Designing a minibinder for a Bacteroidota sigma-70 factor

How can a small protein cover a surface where greasy and charged side chains lie close together? Burying hydrocarbon is generally favorable, but a charge that loses its surrounding water needs a partner. This site on an RNA polymerase sigma-70 factor from Bacteroidota poses that problem across a mostly helical surface.

Target sequence: MSYSDSEVIDGIKIGNLKIFEQLFRDYYKQLCDFANRYLQSMDSAEEVVQDIFYNIWKKRNEINIKSSLKSYLYTSVKNNCLQQIRVHNLDLKYENYYKSHYNDESINPADELKAKELNERITQALNSLPEKCRQIFEMSRYDGLKYHEIANKLSISIKTVEANMGKALKHFRIYLKDYAEAI

The binder has 64 residues and three helices.

Starting sequence: DDEDSLSFEFLTFFTKIRVKRRVKEEMGDTPAGKKKQKIMEEFLLKLLLFMDKDDLSKRFFLKL

Predicted complex (target, then binder):
Amino acid sequence: MSYSDSEVIDGIKIGNLKIFEQLFRDYYKQLCDFANRYLQSMDSAEEVVQDIFYNIWKKRNEINIKSSLKSYLYTSVKNNCLQQIRVHNLDLKYENYYKSHYNDESINPADELKAKELNERITQALNSLPEKCRQIFEMSRYDGLKYHEIANKLSISIKTVEANMGKALKHFRIYLKDYAEAI
Amino acid sequence: DDEDSLSFEFLTFFTKIRVKRRVKEEMGDTPAGKKKQKIMEEFLLKLLLFMDKDDLSKRFFLKL
Repeated sequence: MSYSDSEVIDGIKIGNLKIFEQLFRDYYKQLCDFANRYLQSMDSAEEVVQDIFYNIWKKRNEINIKSSLKSYLYTSVKNNCLQQIRVHNLDLKYENYYKSHYNDESINPADELKAKELNERITQALNSLPEKCRQIFEMSRYDGLKYHEIANKLSISIKTVEANMGKALKHFRIYLKDYAEAI
Repeated sequence: DDEDSLSFEFLTFFTKIRVKRRVKEEMGDTPAGKKKQKIMEEFLLKLLLFMDKDDLSKRFFLKL
């Protein structure tokens, strides 16, 4: 990848998802390692870095970065880490209070389906596919094969691979509709 | 072709953000909320493998 800072910023401003993904790939791990030095919790470090990337995307039309992109990202992470440390100390005070007055929260069944129930539903959906559709889907999603590799292995056209993947994904869209709404 | 789609690593990243925001909106920043967030993350990350990546991109990014 060889994008300049200005090319990255301009691409993000116009909603180029591939450029935004490349920014994530270039910086996510190193920013998390950096945040971890402050927070000493990789879970918290990931939350900070996720918030930074989310805000970059959300406010992409308003981006006005005067420094290098790297300097902007590291400064943003540092400032967010310091803010999270300050809020955490306040939450510890209020957490003791709220534990003694913890109110019931309503449970939304559509949002809290258990992983065990999902596994059973997935198994049923896979079993209801024609055998060739299931085989091709699993080669792509479980084995990670590209469509041309699947076509070569099965001695079929890439159009046939695409058609079978389309059938499988359409089937799952219908069969798993209630679970997909949680996203 | 899957080569032109966003990676599952990136889609995972955005799935975690969406779950965090939904749980925070519904339950605030509470210990119970963080537990629910992790349960929802595990559930949704498994579901992603069965979804069309282009549909996921539309769900995640066209609404922001």

Every structure and outcome here is computed rather than measured, with each effect judged by comparing predicted interfaces. Each trial edits the binder and compares the variant with the current lead, which at first is the starting design.

Trial 1. What happens when the loop edits D4H and D52V are combined with F61Q in helix 3? Result: The calculation strongly disfavors the set. In the current lead, D4 only grazes target K18, D52 rests against target L169, and F61 lies on target L17 and W57. The variant cannot be placed reliably on the target. Losing the ring of F61 is a plausible cause, but the three edits cannot be separated.

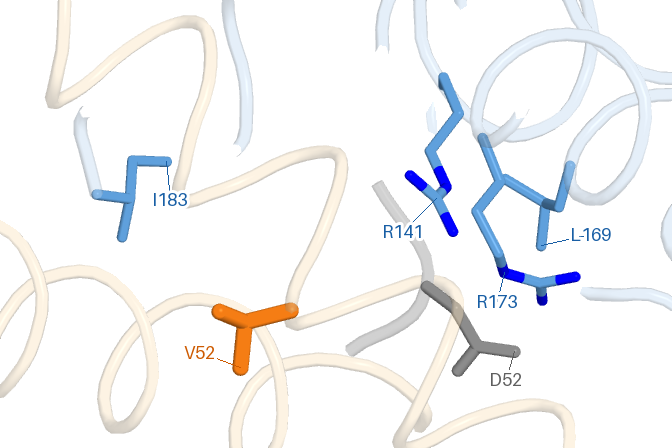
D52V is overlaid on the earlier pose, with the old side chain in gray, the new one in orange and target R141, L169, R173 and I183 in blue. These views use one predicted model apiece and draw its polar contacts as dashes; only those that persist from model to model count as bonds in the text.

Trial 2. How does S7M, just before helix 1, fare? Result: It is expected to hurt. S7 hydrogen-bonds to target E21 and R25, and its backbone also bonds to that glutamate. With methionine, no dependable binding arrangement emerges. The small hydroxyl probably suits this charged pair in a way that a longer, nonpolar side chain cannot.

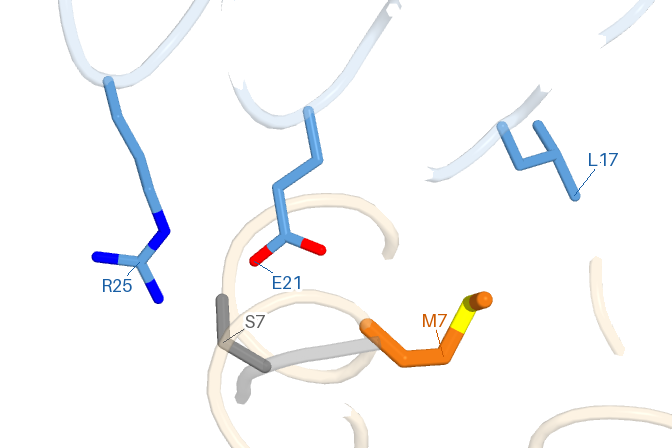
S7M is overlaid on the earlier pose beside target L17, E21 and R25.

Trial 3. What does F10H, an exchange of rings in helix 1, do? Result: The edit is disfavored. F10 nestles against target F20, E21 and F24, whereas the histidine variant has an uncertain position on the target. Histidine is smaller and more polar, so it likely makes a poorer partner for the target's phenylalanines.

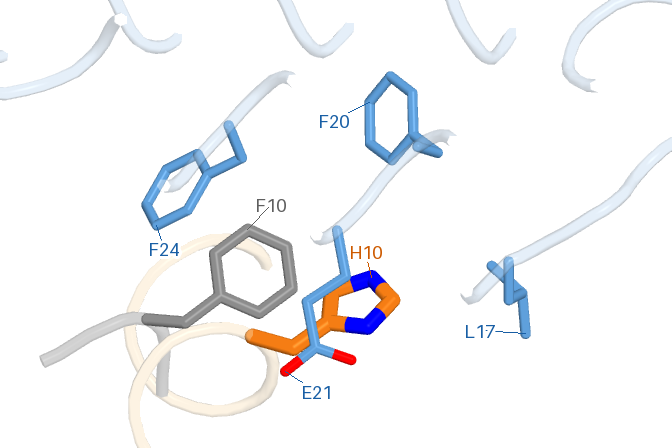
F10H is shown with target L17, F20, E21 and F24.

Trial 4. One turn along the helix, does F13R help or hurt? Result: It is expected to hurt. F13 sits among target F24, Y28, Q50 and F53, and the prediction gives no trustworthy complex once it becomes arginine. Putting a charge into this largely aromatic patch probably costs more than it returns.

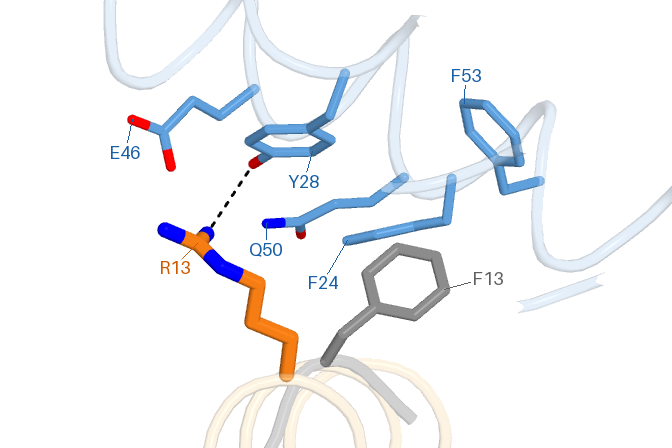
F13R appears among target F24, Y28, E46, Q50 and F53.

Trial 5. What follows from L47W, which enlarges a hydrophobic side chain in helix 2? Result: The calculation disfavors it. L47 fits between target L118, L176, Y179 and I183. The variant has no reliable placement, so crowding is only an inference, but a space that suits leucine may be too tight for a rigid indole.

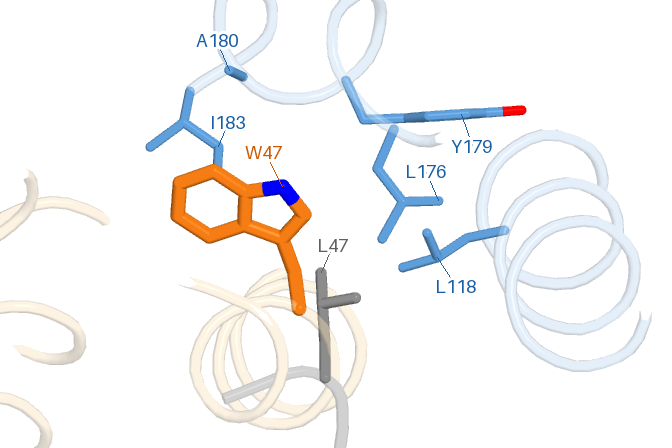
L47W is drawn with target L118, L176, Y179, A180 and I183.

Trial 6. Does R21K in helix 1 make a difference? Result: The prediction is essentially unchanged, and the starting design remains the current lead. Arginine and lysine both lean on target Y54, suggesting that either long, positive side chain can serve here. Binder K63 also gains a hydrogen bond to the backbone of target I183, with no evident benefit.

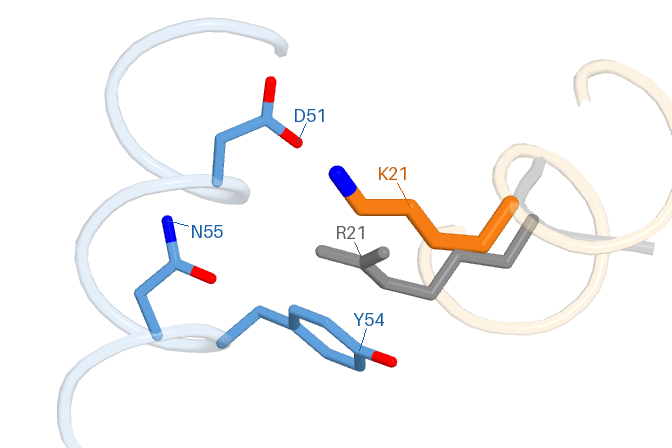
R21K is shown near target D51, Y54 and N55.

Trial 7. How do L6P in the opening loop and F43I in helix 2 fare together? Result: The pair is expected to help, and the variant becomes the current lead. P6 keeps the leucine's contact with target L17 but drops that with target E21. I43 stays on target L118 while exchanging target K114 and Y179 for A115 and I183. Elsewhere, binder K35 gains a salt bridge to target E112. Proline may steady the loop, or isoleucine may fit more snugly, but neither edit is tested alone.

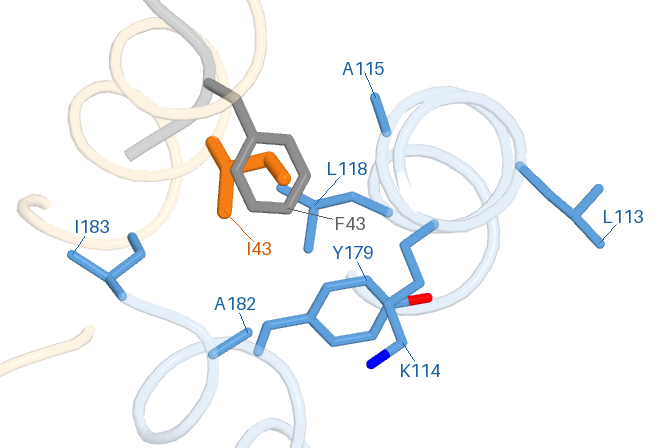
F43I is shown with nearby target residues, including K114, A115, L118, Y179 and I183.

Trial 8. What is the effect of K36D, a charge reversal in helix 2? Result: It is disfavored by the calculation. In the current lead, K36 forms a salt bridge with target D111. Aspartate puts a negative charge beside that same carboxylate, so an attraction most likely turns into a repulsion.

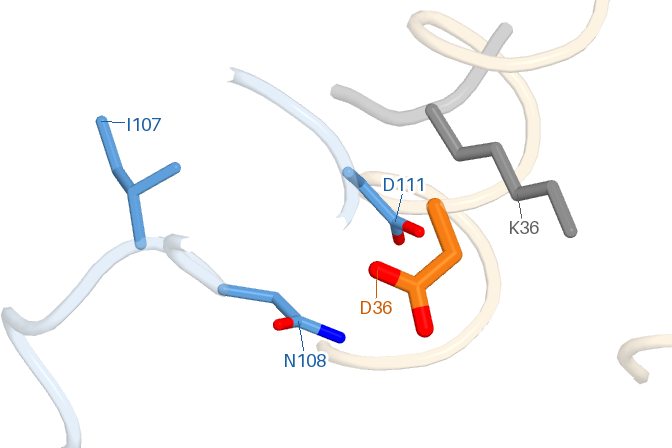
K36D appears beside target I107, N108 and D111.

Trial 9. What comes of placing two arginines in helix 2, through K35R and F50R? Result: They are expected to hurt badly. K35 touches target I107 and pairs with target E112, while F50 is surrounded by target I122, L126, F137, F172 and L176. No convincing complex is predicted for the variant. K35R preserves its charge, so the likelier culprit is F50R, which brings a charge to a hydrophobic pocket, although the trial does not isolate it.

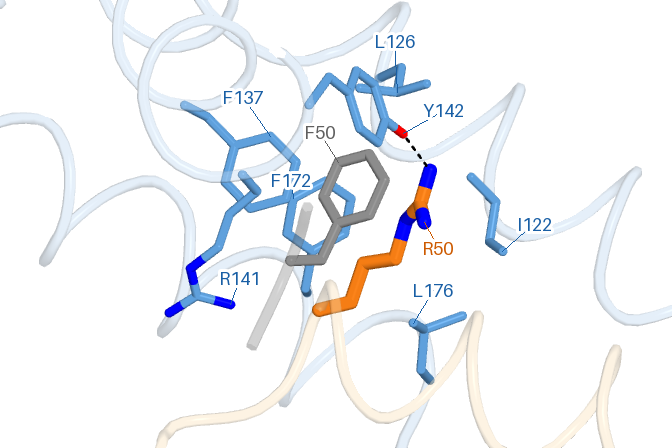
F50R is drawn among target I122, L126, F137, R141, Y142, F172 and L176.

Trial 10. How does the design respond to R18V in helix 1? Result: The calculation strongly favors the edit, and it is carried into the current lead. R18 only brushes target Y54 and I183, whereas valine settles against the tyrosine. Its neighbors adjust too: binder I17 gains target F24, and binder R21 gains a salt bridge to target E47 and a hydrogen bond to its backbone, while binder F14 and I17 leave target Y54. A compact hydrophobic group may cover the tyrosine better than a flexible, charged one and let the helix sit more comfortably.

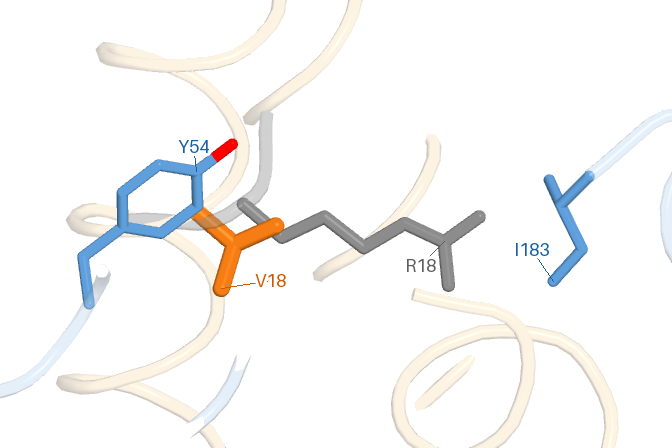
R18V is shown with target Y54 and I183.

Trial 11. What happens with F14N and E25L in helix 1, plus K46E in helix 2? Result: This combination is heavily disfavored. F14 lies against target F20 and W57. E25 hydrogen-bonds to target Y54 and forms a salt bridge with target K58. K46 runs along target L118 and I122 and hydrogen-bonds to target N119. The variant's position is unresolved, and since each edit changes the chemistry of an existing contact, any of them could contribute.

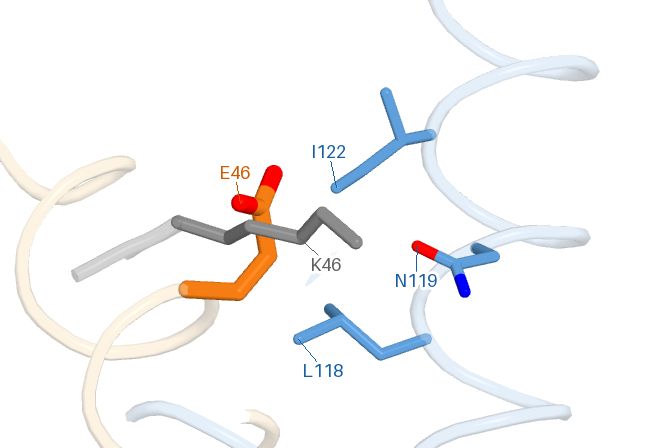
K46E is overlaid on the earlier pose near target L118, N119 and I122.

Trial 12. Does F8L, at the start of helix 1, matter? Result: It makes little predicted difference and is not kept. F8 rests on target R141, while leucine finds no lasting partner. The ring's contact therefore seems to contribute little, a reminder that touching the target does not make a residue essential.

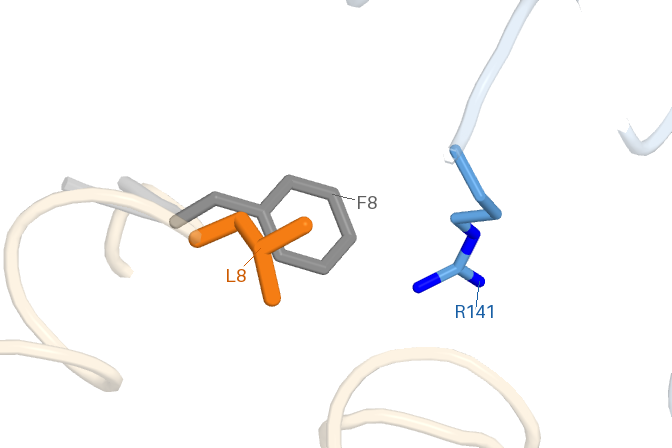
F8L appears next to target R141.

Trial 13. What do E3D in the opening loop, I39N in helix 2 and L56F in helix 3 do together? Result: They are expected to help, and all three join the current lead. E3 scarcely reaches target K18, but D3 hydrogen-bonds to it through the binder's backbone and forms a salt bridge with target K146. I39 lies against target D111 and E112, whereas N39 hydrogen-bonds to target E112 and the backbone of L113 and A115. F56 presses on target I183, which leucine only skims. These seemingly better matches may outweigh the lost salt bridges of binder K35 and K36, though no single edit can take the credit.

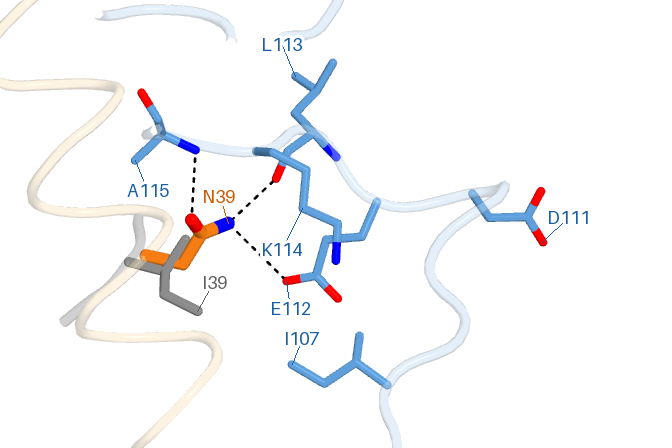
I39N is drawn with target I107, D111, E112, L113, K114 and A115.

Trial 14. What does D1Q do at the tip of the binder? Result: The calculation is about neutral, so the current lead stands. D1 touches target K146 and Y147 and hydrogen-bonds to the tyrosine's backbone, while glutamine merely rests against the tyrosine. Binder D3 loses its bonds to target K18 and K146, and binder D55 its salt bridge to target R173. The contacts do not explain why these losses cost so little.

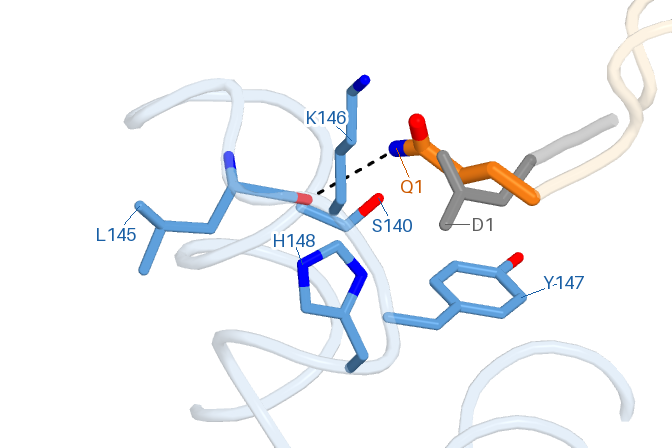
D1Q is shown near target S140, L145, K146, Y147 and H148.

Trial 15. How do F10Y and R21N in helix 1 fare alongside I43V in helix 2? Result: Together they are expected to hurt. Y10 keeps the phenylalanine's contacts with target F20, E21 and F24. N21 still touches target Y54 but lacks the arginine's salt bridges to target E47 and D51 and its hydrogen bond to target Q50. V43 retains target A115 and L118 while losing L113, K114 and Y179, and binder N39 lets go of the target backbone. The shorter reach at positions 21 and 43 is a plausible cause, but a cost from the new hydroxyl cannot be excluded.

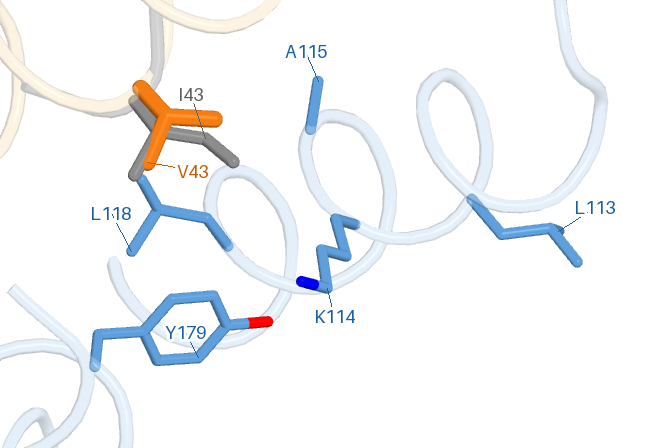
I43V appears with target L113, K114, A115, L118 and Y179.

Trial 16. What happens when the loop edits D1Q and S7N accompany F10R in helix 1? Result: The calculation strongly disfavors them. Q1 contacts target E162 in place of K146 and Y147, and N7 loses the serine's hydrogen bonds to target E21 and R25. R10 gains a salt bridge to target E21 but gives up target F20 and F24. Because D1Q alone is neutral, the other two edits probably account for the decline, in keeping with trials 2 and 3.

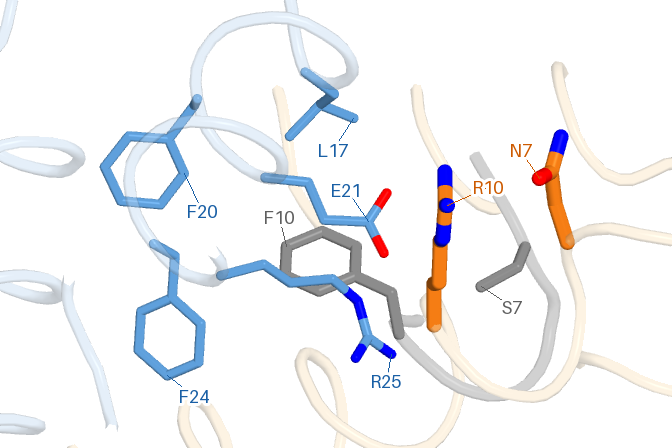
F10R and S7N are shown with target L17, F20, E21, F24 and R25.

The best design overall is the variant from trial 13, which carries E3D, L6P, R18V, I39N, F43I and L56F. The calculation strongly favors it over the start and predicts its interface with confidence.

Final sequence: DDDDSPSFEFLTFFTKIVVKRRVKEEMGDTPAGKKKQKNMEEILLKLLLFMDKDDFSKRFFLKL

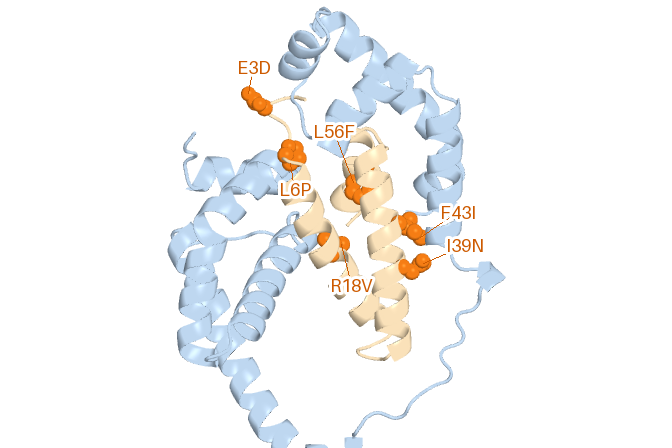
The final complex has the target in pale blue, the binder in pale orange and the side chains that differ from the start as orange spheres.

What does this target want from a binder? The predictions favor hydrophobic side chains on two patches. On the first, binder F10, F13 and F14 meet target F20, F24, Y28 and W57, with a compact valine at binder position 18 against target Y54. On the second, binder I43, L47 and F50 cover the surface around target L118, I122, F137, F172 and L176. Single edits support the choices at positions 10, 13, 18 and 47, while the others rest on combined edits.

Around these patches, the predictions favor matched polar groups: serine at binder position 7 for target E21 and R25, probably a long, positive side chain at 21 near target E47 and D51, and possibly asparagine at 39 for the target loop around E112. They tolerate D1Q and F8L, but argue against making the core phenylalanines polar or charged, enlarging binder L47 to tryptophan, or placing an acid at binder position 36 beside target D111.